Mutating a minibinder against a DUF3052 domain protein

The target is a DUF3052 domain-containing protein from Rhodospirillales.

Target sequence: MVCAVIDPPAGFKHGLQASTASEPELILAFASDRASLGRVAARALDLYGVGGRLWFAYPKKTGPVRSDLDRDHGWEPLTQAGLLPVTQVALDNTWSALRFRLREEVPTLTRKV

Starting binder sequence: REFSPEERARFPRAFEAIREGESDEFLEEFGDEDFTARFFEFIRRNGSEREYARALAYILSRA

Co-folded model of the target and the binder:
Amino acid sequence: MVCAVIDPPAGFKHGLQASTASEPELILAFASDRASLGRVAARALDLYGVGGRLWFAYPKKTGPVRSDLDRDHGWEPLTQAGLLPVTQVALDNTWSALRFRLREEVPTLTRKV
Amino acid sequence: REFSPEERARFPRAFEAIREGESDEFLEEFGDEDFTARFFEFIRRNGSEREYARALAYILSRA
């Protein structure tokens, strides 16, 4: 599987391989706050392609890292680019990950059924 | 902090399913955010970094 990990925090152990220049199948981009989200979103969207999985990791409100991002706020760089949040998972006690999809990708997902 | 008896029984089976590519039994449970976070913690404490990376890629690819 071709994966891209963008700006992982020091000490976060993921072991995923760096992406190629082509469209990776999985993107995990870390954003500690809204300012960093703006930078990593631009990089992630340059890589993102139809059929890929785009995840943004951000600090949990219950975790030790303070952030102006949460599940419902700060995602304008993605929503203004036409993406919608669809799924969330917890990565650990510090980070949650939120999946975004282009709104027009629904037909592609439907065809898989 | 401690894993419950249920978690100690369940997480090794979930990890083995990922290693063997047979995860149907765990599809619903990996959709639960609390189960998934605890599973990652289990792998971090009891597995290698390579094993954690495999579990991470699996979970994020299937959701």
């Amino acid at each position: 599987m071709v994966c891209a990990v963008i700006d992982p925090p020091a000490g976060f152990k993921h072991g995923l391989q760096a992406s190629t220049a082509s469209e990776p199948e999985l993107i995990l981009a870390f954003a500690s706050d809204r300012a960093s989200l703006g930078r990593v979103a631009a990089r992630a969207l340059d890589l993102y392609g139809v059929g890929g999985r785009l995840w943004f990791a951000y600090p949990k409100k219950t975790g030790p890292v303070r952030s102006d991002l949460d599940r419902d706020h700060g995602w304008e760089p993605l929503t203004q680019a036409g993406l919608l949040p669809v799924t969330q998972v917890a990565l650990d006690n510090t980070w949650s990950a939120l999946r975004f999809r282009l709104r027009e990708e629904v037909p592609t997902l439907t065809r898989k059924v | 902090r401690e894993f419950s008896p249920e978690e100690r029984a369940r997480f090794p089976r979930a990890f083995e399913a990922i290693r063997e590519g047979e995860s149907d039994e765990f599809l619903e449970e990996f959709g639960d955010e609390d189960f998934t976070a605890r599973f990652f913690e289990f792998i971090r404490r009891n597995g290698s970094e390579r094993e954690y990376a495999r579990a991470l890629a699996y979970i994020l690819s299937r959701a």

All structures here are computed rather than measured, as is every verdict on whether a mutation strengthens binding, weakens it or leaves it alone.

The first candidate, Ala57Leu, is predicted to bind about as well as the starting design, which remains the baseline. Ala57, in the binder's fourth helix, only grazes target Met1, Leu16 and Leu26. The longer leucine rests against Leu16, and binder Phe40 gains contact with target Ala90. There is apparently room for a larger nonpolar group here, but little reward for supplying one.

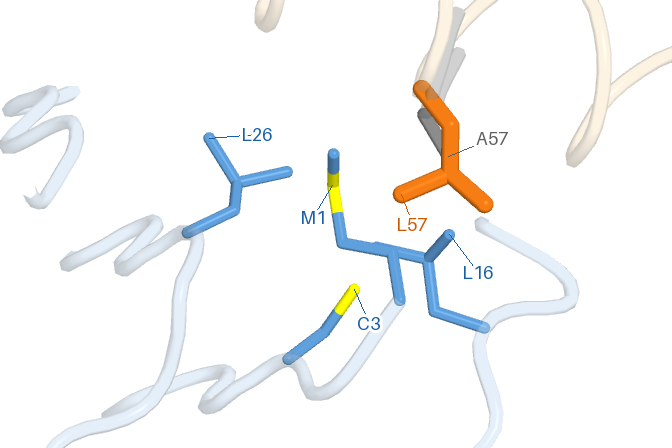
Ala57Leu beside target Met1, Cys3, Leu16 and Leu26, with the old side chain gray, the new one orange and target residues blue. The close-ups each come from a single predicted structure, whose polar contacts are dashed; only those that persist from model to model count as bonds in the text.

Leu60His is predicted to bind worse and is set aside. Further along the same helix, Leu60 nestles against target Leu26, Leu28 and Trp55, and its backbone hydrogen-bonds to Trp55. The histidine variant cannot be placed reliably on the target, so its contacts are unknown. A polar ring probably suits this hydrophobic patch of strands poorly.

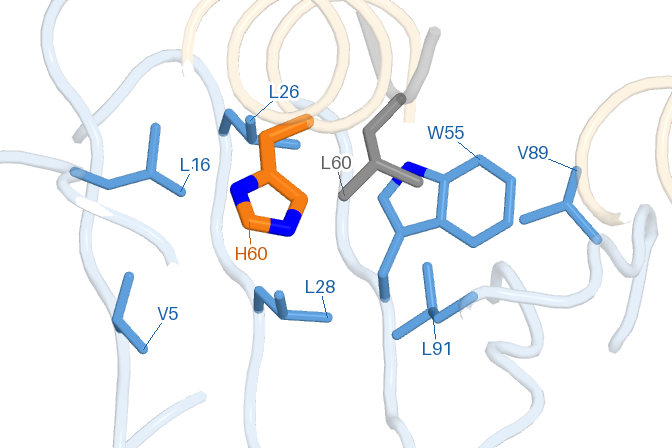
Leu60His laid onto the earlier pose, near target Leu16, Leu26, Leu28 and Trp55.

With Glu33Asp/Tyr52Phe, predicted binding improves, and the pair enters the baseline. In the binder's third helix, Glu33 hydrogen-bonded to target Gln88 and leaned on Ala90, whereas the shorter aspartate just brushes Ala90. In the fourth, removing the hydroxyl of Tyr52 preserves contact with target His14 but not Lys13. Binder Arg44 now hydrogen-bonds to the Lys13 backbone. That bond may help, but the two mutations cannot be credited separately.

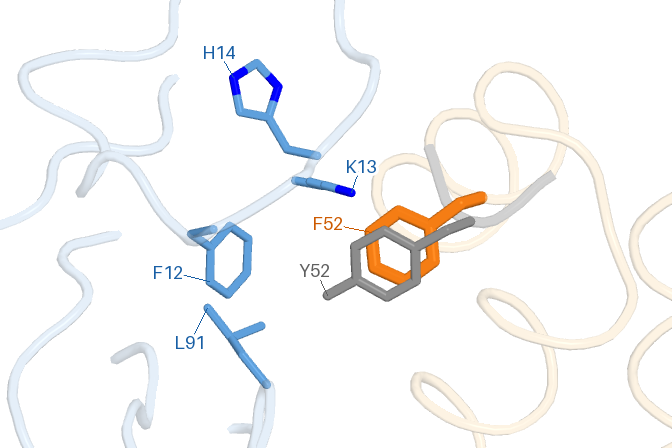
Tyr52Phe beside target Phe12, Lys13, His14 and Leu91.

Thr36Ser leaves predicted binding essentially unchanged and is not kept. The third-helix threonine lay against target Ala90, and serine hydrogen-bonds to that residue's backbone. Binder Asp33 picks up contacts with target Gln88 and Ala90, while binder Leu56 loses target His14. A new hydrogen bond need not be a net gain, since both partners must give up bonds to water.

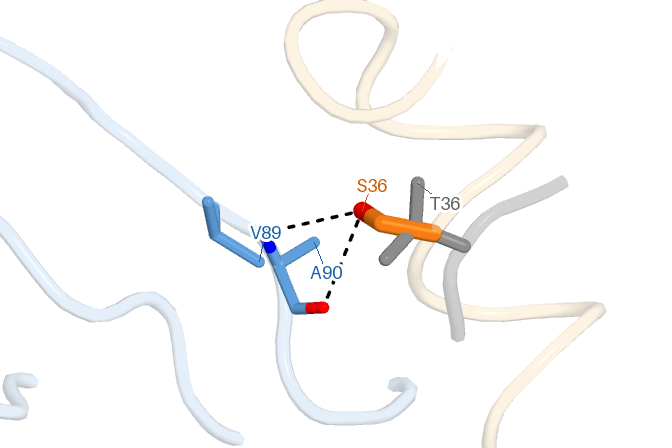
Thr36Ser beside target Val89 and Ala90.

The candidate Glu28Pro is predicted to bind better and becomes the baseline. Neither residue at this second-helix position makes lasting contact with the target, but binder Asp32 gains a salt bridge to target Lys60. Proline restricts the backbone, so it may act indirectly by positioning the residues that follow.

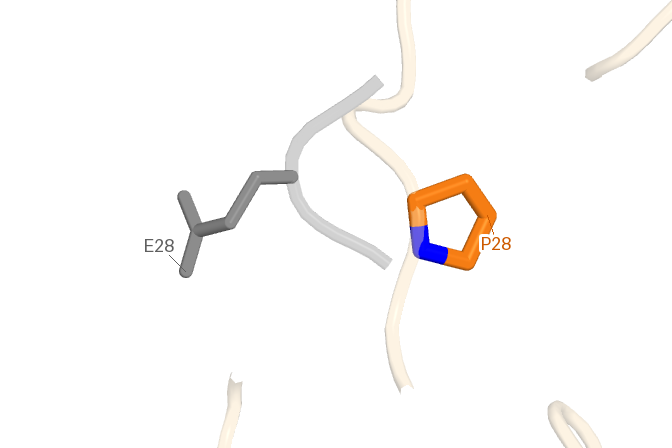
Glu28Pro, with the old binder laid onto the new pose and no target residue close enough to draw.

Thr36Ser/Ala37Arg/Ala63Leu is also predicted to bind better, and all three mutations are carried forward. Ser36 lies against target Ala90 and bonds to its backbone. Where Ala37 touched target Asp92, arginine extends along Asp92 and Asn93 and hydrogen-bonds to the latter. At the binder's C-terminus, Leu63 adds target Thr87 to the alanine's contacts with Trp55 and Arg99. The salt bridge to target Lys60 passes from binder Asp32 to Asp33, and binder Gly31 and Asp32 lose backbone bonds to target Ala90 and Gln88. Because Thr36Ser alone changed little, the longer reach at 37 or 63 is the likelier source of the gain.

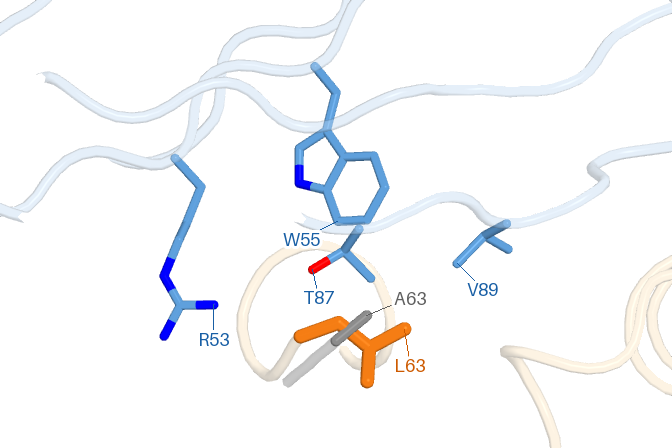
Ala63Leu beside target Arg53, Trp55, Thr87 and Val89.

For Ser36Trp/Arg37Thr, the prediction is much worse binding, so the baseline stands. Tryptophan meets target Val89 but cannot reproduce the serine's bond to Ala90, and threonine makes only glancing contacts in place of the arginine's hold on Asp92 and Asn93. Binder Asp33 and Arg44 also lose their links to target Lys60 and Lys13. The bulky ring may displace the third helix, or the loss of arginine may loosen it.

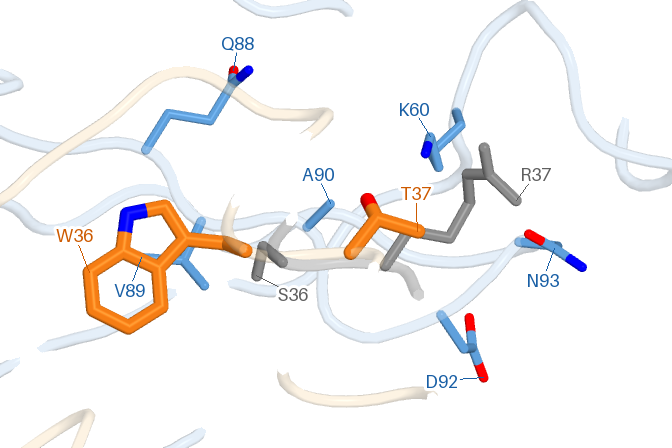
Ser36Trp/Arg37Thr near target Lys60, Val89, Ala90, Asp92 and Asn93.

Arg37Gln/Glu49Ala/Ala53Ser is predicted to bind far worse and is discarded. Glutamine still lies along target Asp92 and Asn93, but its hydrogen bond goes to Lys60 instead of Asn93. In the fourth helix, Ala49 nearly loses the glutamate's contact with target Gly15, while Ser53 retains Gly15 and Leu16 and bonds to the Gly15 backbone. The links made by binder Asp33 and Arg44 vanish again. Removing a positive charge beside target Asp92 or putting a hydroxyl against Leu16 could each be costly, but neither is tested alone.

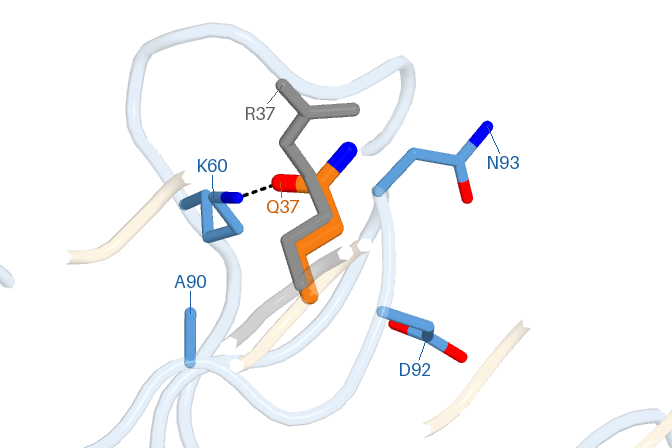
Arg37Gln beside target Lys60, Ala90, Asp92 and Asn93.

Predicted binding is much worse with Phe30Asn/Ala57Arg, which is dropped. Phe30, in the second helix, only skimmed target Gln88 and Val89; asparagine touches Thr87 and bonds to the Gln88 backbone. Arg57 reaches target Met1, Cys3 and Leu16. These added contacts do not account for the decline. It may come from placing a charge among nonpolar residues, or from losing a phenylalanine that supports the binder's own fold.

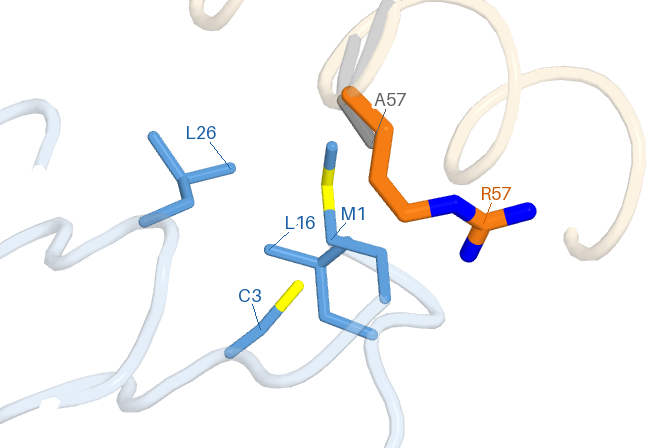
Ala57Arg beside target Met1, Cys3, Leu16 and Leu26.

Glu2Pro/Phe30Met/Ala57Leu is predicted to bind much like the baseline and is not adopted. Binder position 2 stays off the interface, and Met30 skims the target as phenylalanine did. Leu57 fills space beside target Cys3, Leu16 and Leu26, again without benefit. Contacts along the neighboring target loop are reshuffled, with binder Arg44 switching from the backbone of Lys13 to that of Gly11.

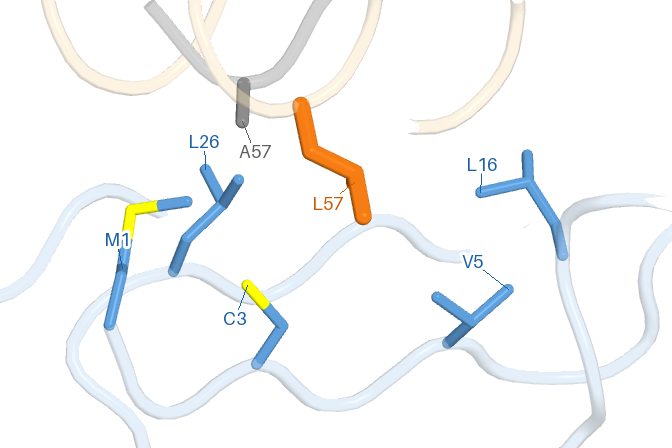
Ala57Leu beside target Met1, Cys3, Val5, Leu16 and Leu26.

Phe30Tyr/Arg62Val makes no appreciable difference to predicted binding, and the baseline is retained. Tyr30 just reaches target Val89, and valine, at the end of the fourth helix, gives up the arginine's faint contact with target Arg53. Binder Ser36 and Ser61 ease away from target Ala90 and Met1. All these contacts appear dispensable.

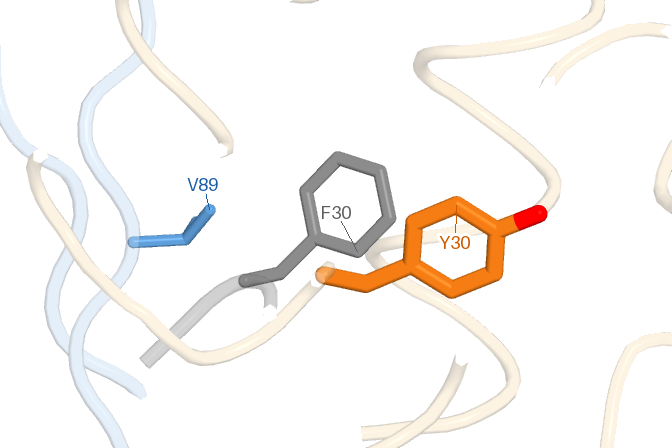
Phe30Tyr beside target Val89.

On its own, Phe30Met is predicted to bind no better or worse, so phenylalanine stays. Both side chains merely brush target Gln88 and Val89. Together with the tyrosine result, this suggests that position 30 accepts a range of large, mostly nonpolar residues.

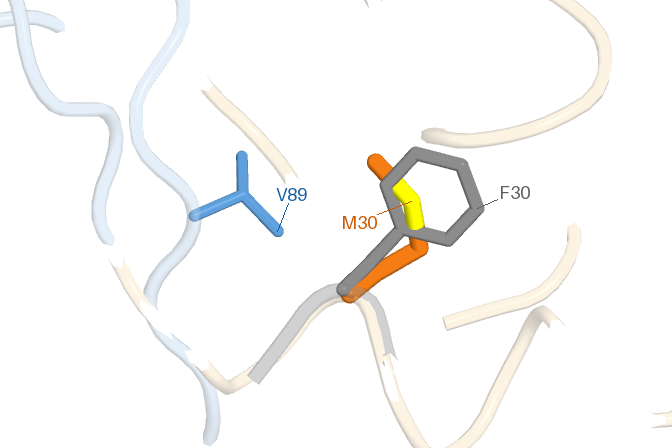
Phe30Met beside target Val89.

Asp33Glu/Ala57Val comes out level with the baseline in predicted binding and is not retained. Glutamate preserves the salt bridge to target Lys60 and adds contact with Ala90, which binder Ser36 no longer lies against. Val57 touches target Met1. Small gains elsewhere, including binder Ile59 against target Val89, bring no net advantage. Either acidic side chain seems adequate at 33.

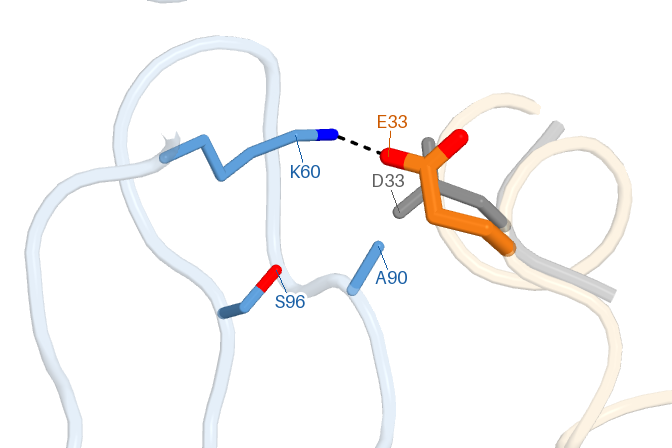
Asp33Glu beside target Lys60, Ala90 and Ser96.

The candidate Arg37Leu/Arg44Leu/Ala53Phe is predicted to bind far worse and is rejected. It yields no trustworthy model of the complex, so only the old contacts offer clues. Leucine side chains cannot supply the arginines' hydrogen bonds to target Asn93 and Lys13. Ala53 sat close against target Gly15 and Leu16, where a phenyl ring may not fit. Any of the three could be responsible.

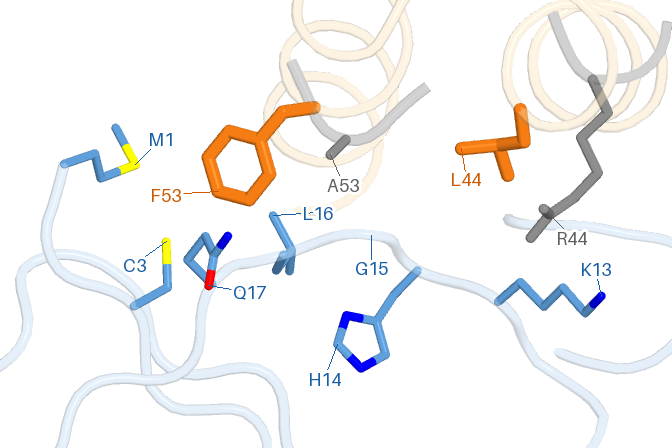
Arg44Leu and Ala53Phe laid onto the earlier pose, near target Lys13, His14, Gly15 and Leu16.

Ser23Ala/Gly31Glu is predicted to bind better and forms the new baseline. Both positions lie in the second helix, with 23 clear of the target before and after. Gly31 only grazed target Gln88, whereas glutamate rests against Thr87, and the backbone of binder Arg62 gains a bond to target Arg53. Alanine and glutamate also favor helices more than the residues they replace, so a steadier fold may contribute alongside the new contacts.

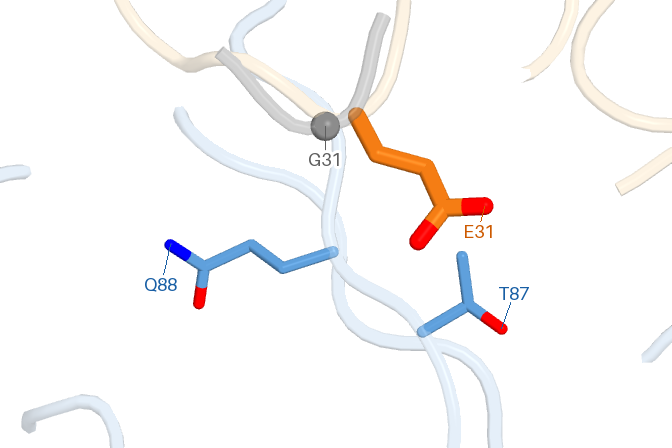
Gly31Glu beside target Thr87 and Gln88.

With Phe40Leu, predicted binding becomes far worse, and phenylalanine is kept. Both residues reach from the third helix to target Leu91, and binder Asp33 even gains contacts with target Ala90. The contacts therefore do not explain the result. The larger, flat ring may fill space at the interface or within the binder that leucine leaves empty.

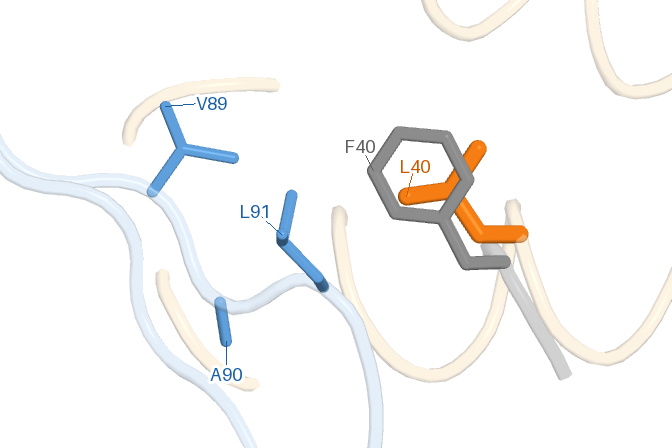
Phe40Leu beside target Val89, Ala90 and Leu91.

The best design carries Ser23Ala/Glu28Pro/Gly31Glu/Glu33Asp/Thr36Ser/Ala37Arg/Tyr52Phe/Ala63Leu. It is predicted to bind far better than the starting design, and its interface is modelled with confidence.

Final binder sequence: REFSPEERARFPRAFEAIREGEADEFLPEFEDDDFSRRFFEFIRRNGSEREFARALAYILSRL

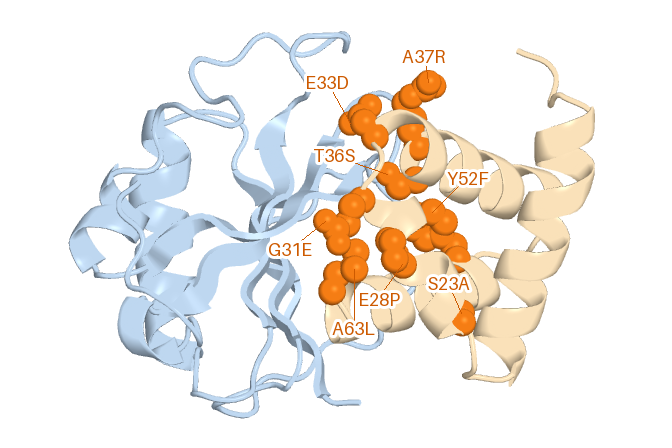
The final complex, with the target pale blue, the binder pale orange and side chains that differ from the start as orange spheres.

Against this target, the predictions favor a hydrophobic center built on binder Leu60, facing target Leu26, Leu28 and Trp55, and binder Phe40, facing target Leu91. These positions have the clearest evidence, since histidine at 60 and leucine at 40 each worsen predicted binding alone. Binder Phe52, Ala53 and Leu56 cover the target loop from Phe12 to Leu16, while binder Leu63 covers target Trp55 and Thr87, and the backbone of binder residues 60 to 63 bonds to the target's strands.

Around this center, the favored designs have an acid at binder position 33 for target Lys60, a small hydroxyl-bearing residue at 36 for target Ala90, and arginines at 37 and 44 for target Asn93 and the Lys13 backbone. They also carry Pro28 and Glu31, which may help shape the binder's second helix. Enlarging binder Ala57 with nonpolar groups offers no predicted gain. Although the evidence comes from combined mutations, the predictions argue against bulky rings at 36 and 53, replacing the arginines at 37 and 44, and pairing a small polar residue at 30 with a charge at 57.